# Tuning a minibinder against UPF0146 protein MMP0557

The target is UPF0146 protein MMP0557, from Methanococcales.

Target sequence: MDTVFKYIDENYQNLKNNGLKIAELGIGFYFNNAKKLKDSGFDVIVIDINKNAVLDAKDNGLNAFYDDLFEPNFEIYKNVGLIYSFRPPRDLQPFILKIAKKLNCDLIIKALSGEEPIEELKLVNYQGKPIYVWKRD

Starting binder: MKLVLDFPEDGKTVYIFKDDGSEDALVIITDEDGKVLYEGKMEIEDSVAVVQRNIKNISKEARERLREFVENN

This is the structural model for those sequences.
Amino acid sequence: MDTVFKYIDENYQNLKNNGLKIAELGIGFYFNNAKKLKDSGFDVIVIDINKNAVLDAKDNGLNAFYDDLFEPNFEIYKNVGLIYSFRPPRDLQPFILKIAKKLNCDLIIKALSGEEPIEELKLVNYQGKPIYVWKRD
Amino acid sequence: MKLVLDFPEDGKTVYIFKDDGSEDALVIITDEDGKVLYEGKMEIEDSVAVVQRNIKNISKEARERLREFVENN
């Protein structure tokens, strides 16, 4: 259940040392990963185009921003060193990847079961669970 | 399989069924007349994304109930 949180917690502790943030793109109303990352000492922001998702996230103590991932406002991403997205629709994934490339940071996607992510992402079997990663150069 | 959560929303009704101890849930979404618009078995965490994709306007109570279901299972 906590695959994304555990993978990040294990592999990205360096973000804390470098003062870099983690951004969850398309937070929706499932806040578990962002909350666990925040509780573990990461500096987390969360982003969605749905205003109710942003309000709910703020009510739950998350640093939340309204934005359209098809036309991103890069001011929001200041000091972001990792982005991840939880169950993003496949048609959104190329735009998420463009954001990762623009930021020059790694991207982690946990895909919805039964959906193939875009081909540019590399499958990582983490503790028996698939996640998809794009590594910056 | 037991009904563990249901709510009407945006002219539809969401039903979620789960066996005790299962890692999977069955999600069924109907229109007002009971016609099945969506049916699928999935990992419990996936149910949030599926509901969000099928229902544009989810009330605060329904969002909280769905989140609680996933967090407790």

All structures and binding effects here are model predictions, and experiments might show otherwise.

## Round 1: Glu45Tyr + Arg53Met

With Glu45Tyr + Arg53Met, the modelled interface deteriorates relative to the starting design, our baseline. Both positions lie in the binder's first helix. Glu45 packs against target Met1, Tyr30 and Phe86 and hydrogen-bonds to Tyr30. Arg53 pairs with target Glu115, hydrogen-bonds to the Arg87 backbone and rests on Leu112. Methionine cannot supply those polar links, but the variant has no reliable pose, and either mutation could be responsible.

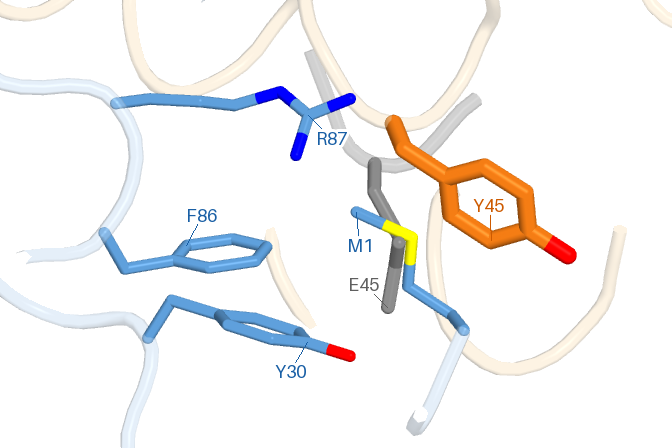
Glu45Tyr beside target Met1, Tyr30, Phe86 and Arg87, with the old side chain gray, the new one orange and target residues blue. Here and below, any dashes link polar atoms that lie close in one sampled model; the description keeps to bonds found in a majority of the models.

## Round 2: Ala49Asn

Ala49Asn is predicted to be neutral, so the baseline stays. In the first helix, asparagine packs against target Arg87 just as alanine does, and its amide finds no partner. Changes elsewhere may cancel out: binder Arg67 gains a salt bridge to target Asp56, for example, while binder Glu43 loses one to Arg87.

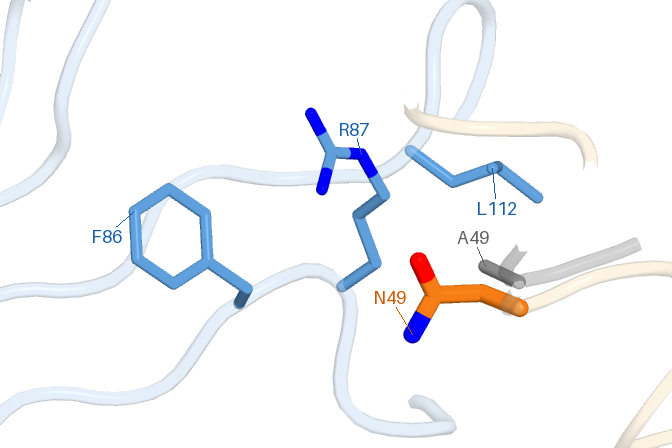
Ala49Asn with target Phe86, Arg87 and Leu112.

## Round 3: Glu45Ser + Arg67Leu

Glu45Ser + Arg67Leu scores below the baseline. Serine is probably too short to reproduce Glu45's contacts around target Tyr30. In the binder's second helix, Arg67 lies against target Phe31 and donates a hydrogen bond to the Phe29 backbone, which a leucine side chain cannot do. The variant's placement is uncertain, and the two effects cannot be separated.

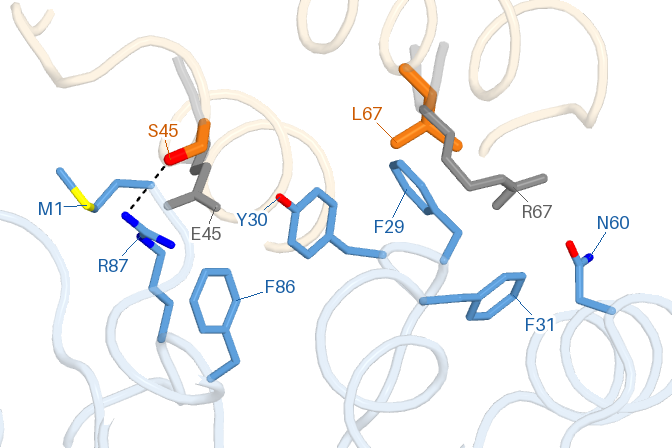
Glu45Ser + Arg67Leu with target residues including Phe29, Tyr30 and Phe31.

## Round 4: Asp46Thr + Arg67Asp

The pair Asp46Thr + Arg67Asp is expected to reduce affinity. Asp46, in the first helix, forms a salt bridge with target Arg87, touches Leu112 and hydrogen-bonds to the Ser113 backbone. Threonine lacks the charge for that bridge, while aspartate at binder position 67 cannot donate arginine's hydrogen bond. Either loss might explain why no dependable pose emerges.

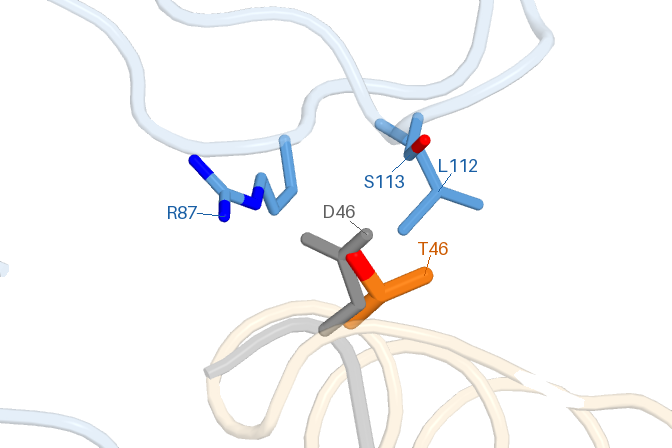
Asp46Thr, with the variant laid onto the earlier design's pose, beside target Arg87, Leu112 and Ser113.

## Round 5: Arg53Tyr + Arg63His

After Arg53Tyr + Arg63His, the modelled interface deteriorates sharply. Arg63, in the second helix, packs on target Phe29 and pairs with Asp56, while Arg53 pairs with target Glu115. Largely uncharged rings replace two flexible cations. Lost charge or awkward bulk at either site could be the cause, but the pose is too uncertain to tell.

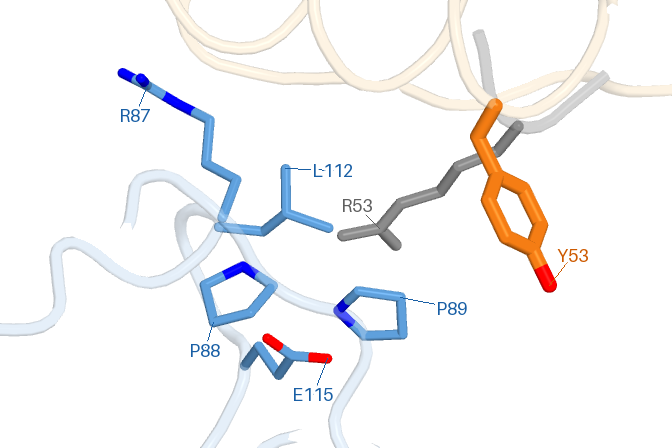
Arg53Tyr with target Arg87, Pro88, Pro89, Leu112 and Glu115.

## Round 6: Gln52Thr + Arg53Ala

Gln52Thr + Arg53Ala is predicted to be deleterious. Binder Gln52 leans on target Phe29 from the first helix, and threonine has less reach. Alanine removes the whole guanidinium group next door, and the complex is no longer modelled with confidence. Three different replacements of Arg53 now accompany a decline, suggesting that it matters, although each comes with a second mutation.

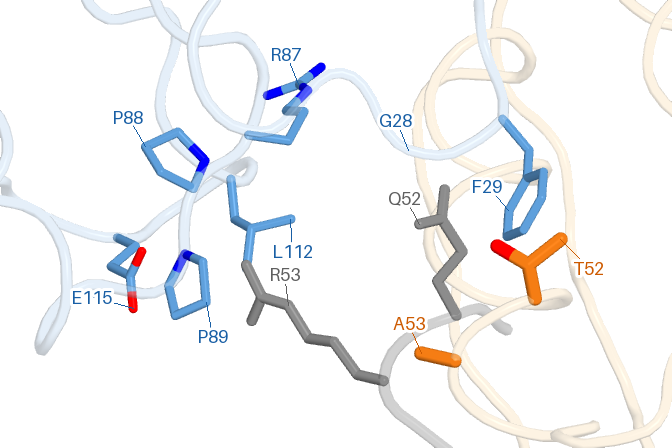
Gln52Thr + Arg53Ala with target residues including Phe29, Arg87, Leu112 and Glu115.

## Round 7: Lys60Asn

On its own, Lys60Asn scores below the baseline. Lys60, in the second helix, forms a salt bridge with target Asp59. Asparagine is shorter and neutral, and the variant finds no convincing pose. This acidic part of the target appears to favor a long, positively charged partner.

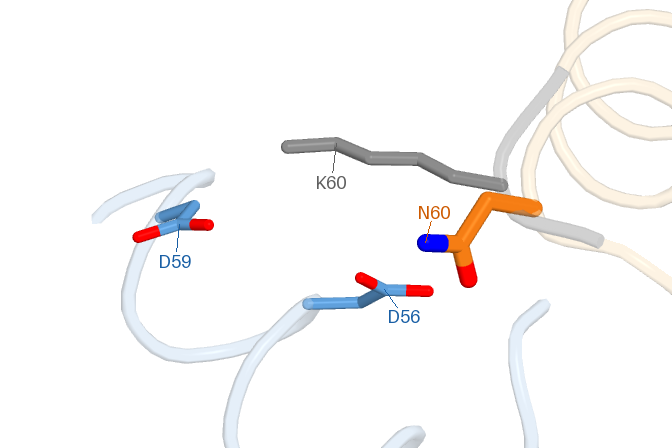
Lys60Asn with target Asp56 and Asp59.

## Round 8: Ala49Leu

Ala49Leu is expected to reduce affinity substantially. Alanine sits against target Arg87, whereas leucine leaves the binder without a well-defined placement. Size alone is a poor explanation, since the similarly sized asparagine is tolerated. Leucine's nonpolar, nonplanar branch may fit badly where a flat amide can be accommodated.

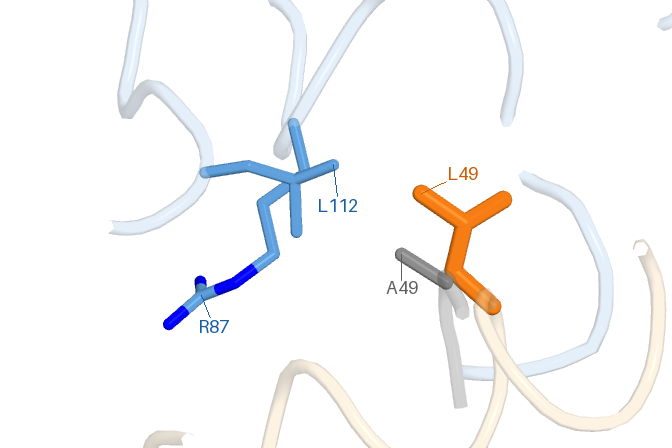
Ala49Leu with target Arg87 and Leu112.

## Round 9: Glu43Asp

Glu43Asp leaves the modelled interface about as good as before, and is not kept. From the binder's fourth strand, the shorter acid still forms the salt bridge with target Arg87, so exact length seems unimportant. Elsewhere, binder Val48 loses its packing on target Phe29 and Tyr30, while binder Arg67 gains a bridge to target Asp56.

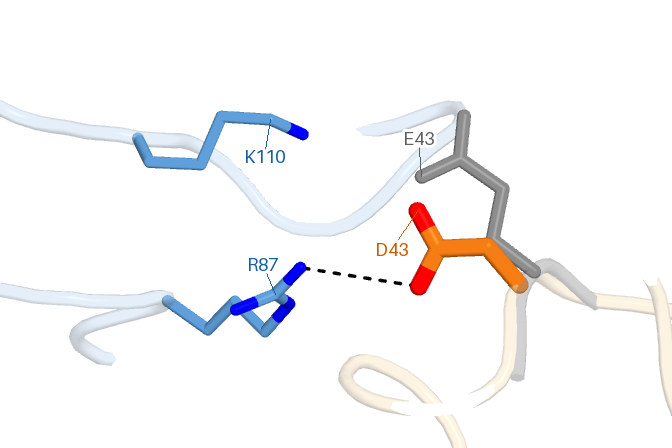
Glu43Asp with target Arg87 and Lys110.

## Round 10: Glu43Arg

For Glu43Arg, the predicted effect is deleterious. A positive charge replaces an acidic partner of target Arg87, and no trustworthy pose results. Given that aspartate is accepted, repulsion from this basic patch is a plausible reason.

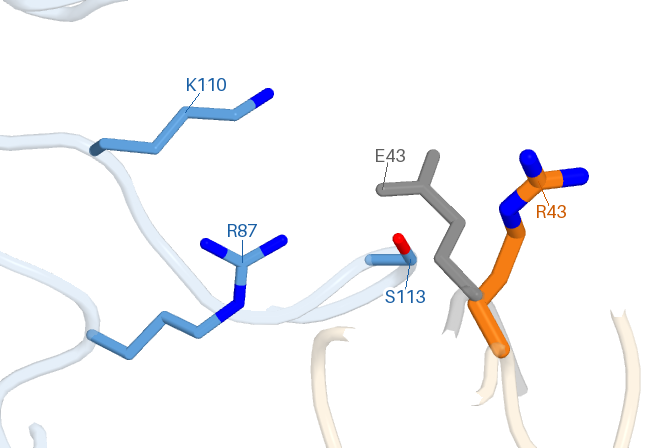
Glu43Arg with target Arg87, Lys110 and Ser113.

## Round 11: Val48Pro + Lys56Gly

Val48Pro + Lys56Gly scores far below the baseline, with no clear binding pose. Binder Val48 packs on target Phe29 and Tyr30, whereas Lys56, in a binder loop, has no steady target contact. Proline could distort the first helix and glycine could loosen the loop, and their contributions remain unresolved.

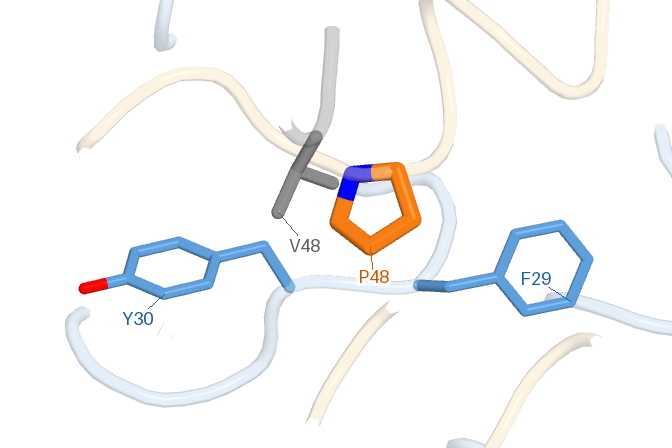
Val48Pro with target Phe29 and Tyr30.

## Round 12: Ala49Tyr + Lys56Met

With Ala49Tyr + Lys56Met, the modelled interface improves, and this becomes the baseline. Tyr49 keeps alanine's contact with target Arg87 and also reaches Phe86, which binder Glu45 no longer touches. A flat aromatic ring can lie against both arginine and phenylalanine, which may explain why tyrosine fits where leucine does not. Met56, like the lysine, makes no lasting contact with the target, but it cannot be excluded as a contributor.

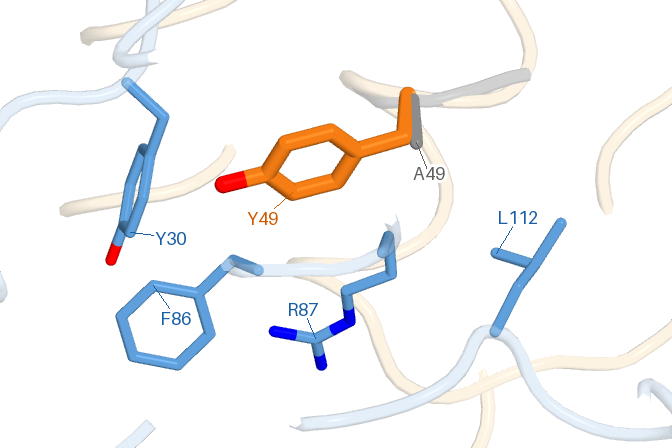
Ala49Tyr with target Tyr30, Phe86, Arg87 and Leu112.

## Round 13: Tyr49Glu + Arg63Tyr

Tyr49Glu + Arg63Tyr is predicted to be strongly deleterious. Glutamate might seem a natural partner for target Arg87, but it gives up the ring that packs on Phe86. Tyrosine meanwhile replaces an arginine that touches target Phe29 and Asn52 and pairs with Asp56. Without a credible pose, neither mutation can be singled out.

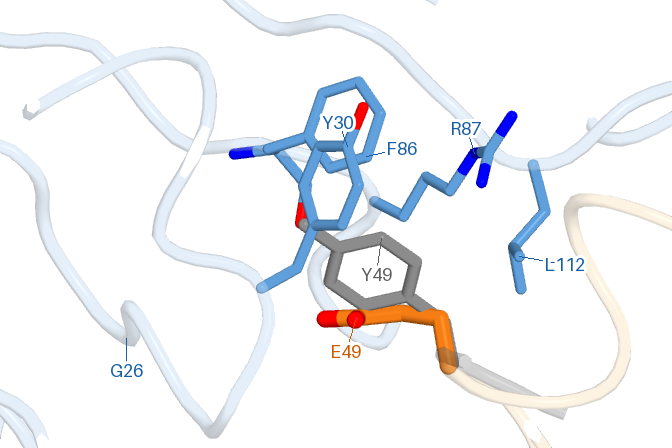
Tyr49Glu with target residues including Tyr30, Phe86 and Arg87.

## Round 14: Gln52Ser + Arg67Met

The modelled interface deteriorates with Gln52Ser + Arg67Met. In the baseline, binder Gln52 and Arg67 both hydrogen-bond to the backbone of target Phe29. Serine probably falls short, and methionine has no side-chain donor. The variant's position is poorly determined, but the result fits a need for long polar side chains at one or both sites.

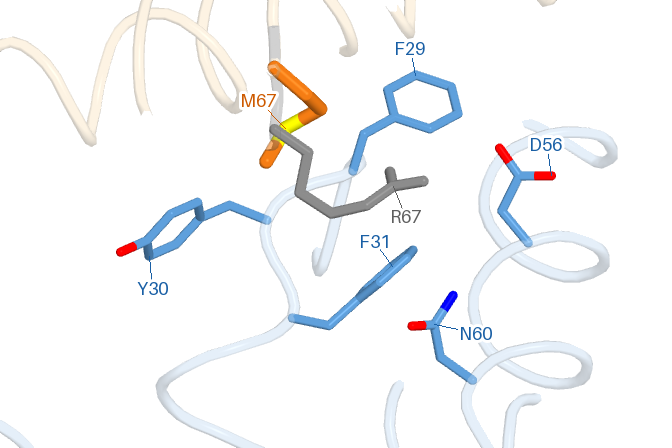
Arg67Met with target residues including Phe29, Tyr30 and Phe31.

## Round 15: Glu9Gly

Glu9Gly is expected to enhance affinity and is carried forward. Position 9, in the binder's first strand, makes no steady target contact before or after, so the effect is presumably indirect. Binder Met56 gains a backbone hydrogen bond to target Asn50, and binder Glu45 trades its hydrogen bond to Tyr30 for packing on Arg87. Binder Glu43 loses salt bridges to target Arg87 and Lys129, so these appear dispensable. The contacts do not clearly explain the gain.

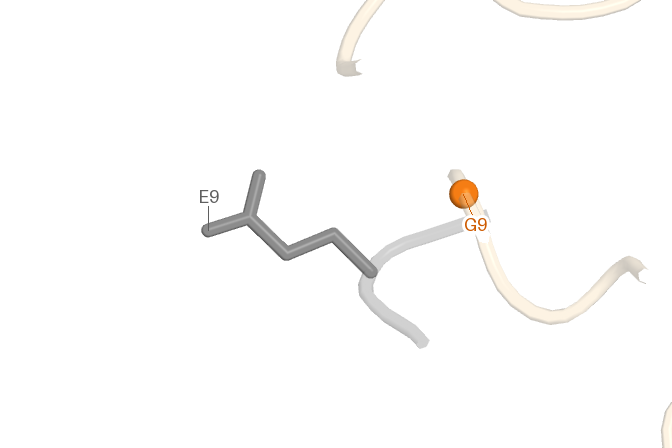
Glu9Gly, with the old binder laid onto the new pose and no target residue close enough to be drawn.

## Round 16: Val48Ile + Arg63Gly

Val48Ile + Arg63Gly scores above the baseline, and both mutations are kept. Binder Val48 now touches only target Tyr30, and the larger isoleucine reaches Phe29 as well. Gly63 gives up arginine's bridge to target Asp56 and only grazes Phe29. Nearby, binder Ile58 gains backbone hydrogen bonds to target Asn50 and Asn52, and binder Lys60 settles against Asp56, although Gln52 loses packing on target Gly28 and Phe29. Removing bulk may let the binder's loop approach more closely, but neither mutation is tested alone.

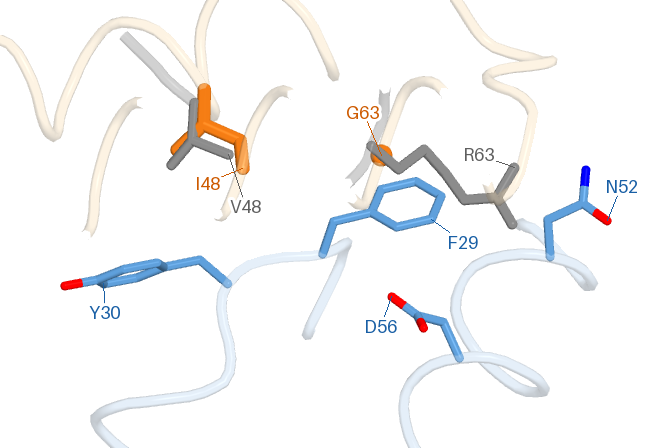
Val48Ile + Arg63Gly with target Phe29, Tyr30, Asn52 and Asp56.

## What the predictions favor

The best design carries Glu9Gly + Val48Ile + Ala49Tyr + Lys56Met + Arg63Gly. It scores far above the start, and its interface is modelled with confidence.

Final binder: MKLVLDFPGDGKTVYIFKDDGSEDALVIITDEDGKVLYEGKMEIEDSIYVVQRNIMNISKEAGERLREFVENN

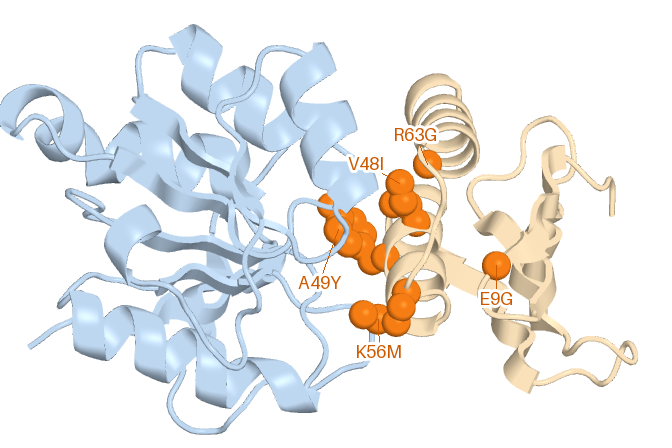
The final complex, with the target pale blue, the binder pale orange and side chains that differ from the start as orange spheres.

The predictions favor nonpolar cover for the target's exposed rings and Leu112: binder Ile48 on Phe29 and Tyr30, Ile58 on Phe29, Val70 on Tyr30, Val50 on Leu112, and an aromatic Tyr49 against Phe86 and Arg87.

Around this packing, they favor complementary charges. Binder Glu45 and Asp46 pair with target Arg87, Arg53 with Glu115, Lys60 with Asp56 and Asp59, and Arg67 with Asp56. Long donors at binder positions 52, 53 and 67 reach the target backbone at Phe29 and Arg87. Glycine suits positions 9 and 63, and the binder's loop backbone bonds to target Asn50 and Asn52.

Single mutations argue against arginine at binder position 43, leucine at 49 and asparagine at 60. Paired mutations argue, less conclusively, against proline at 48, glutamate at 49, rings at 63, and giving up the native polar side chains at 45, 46, 52, 53 and 67.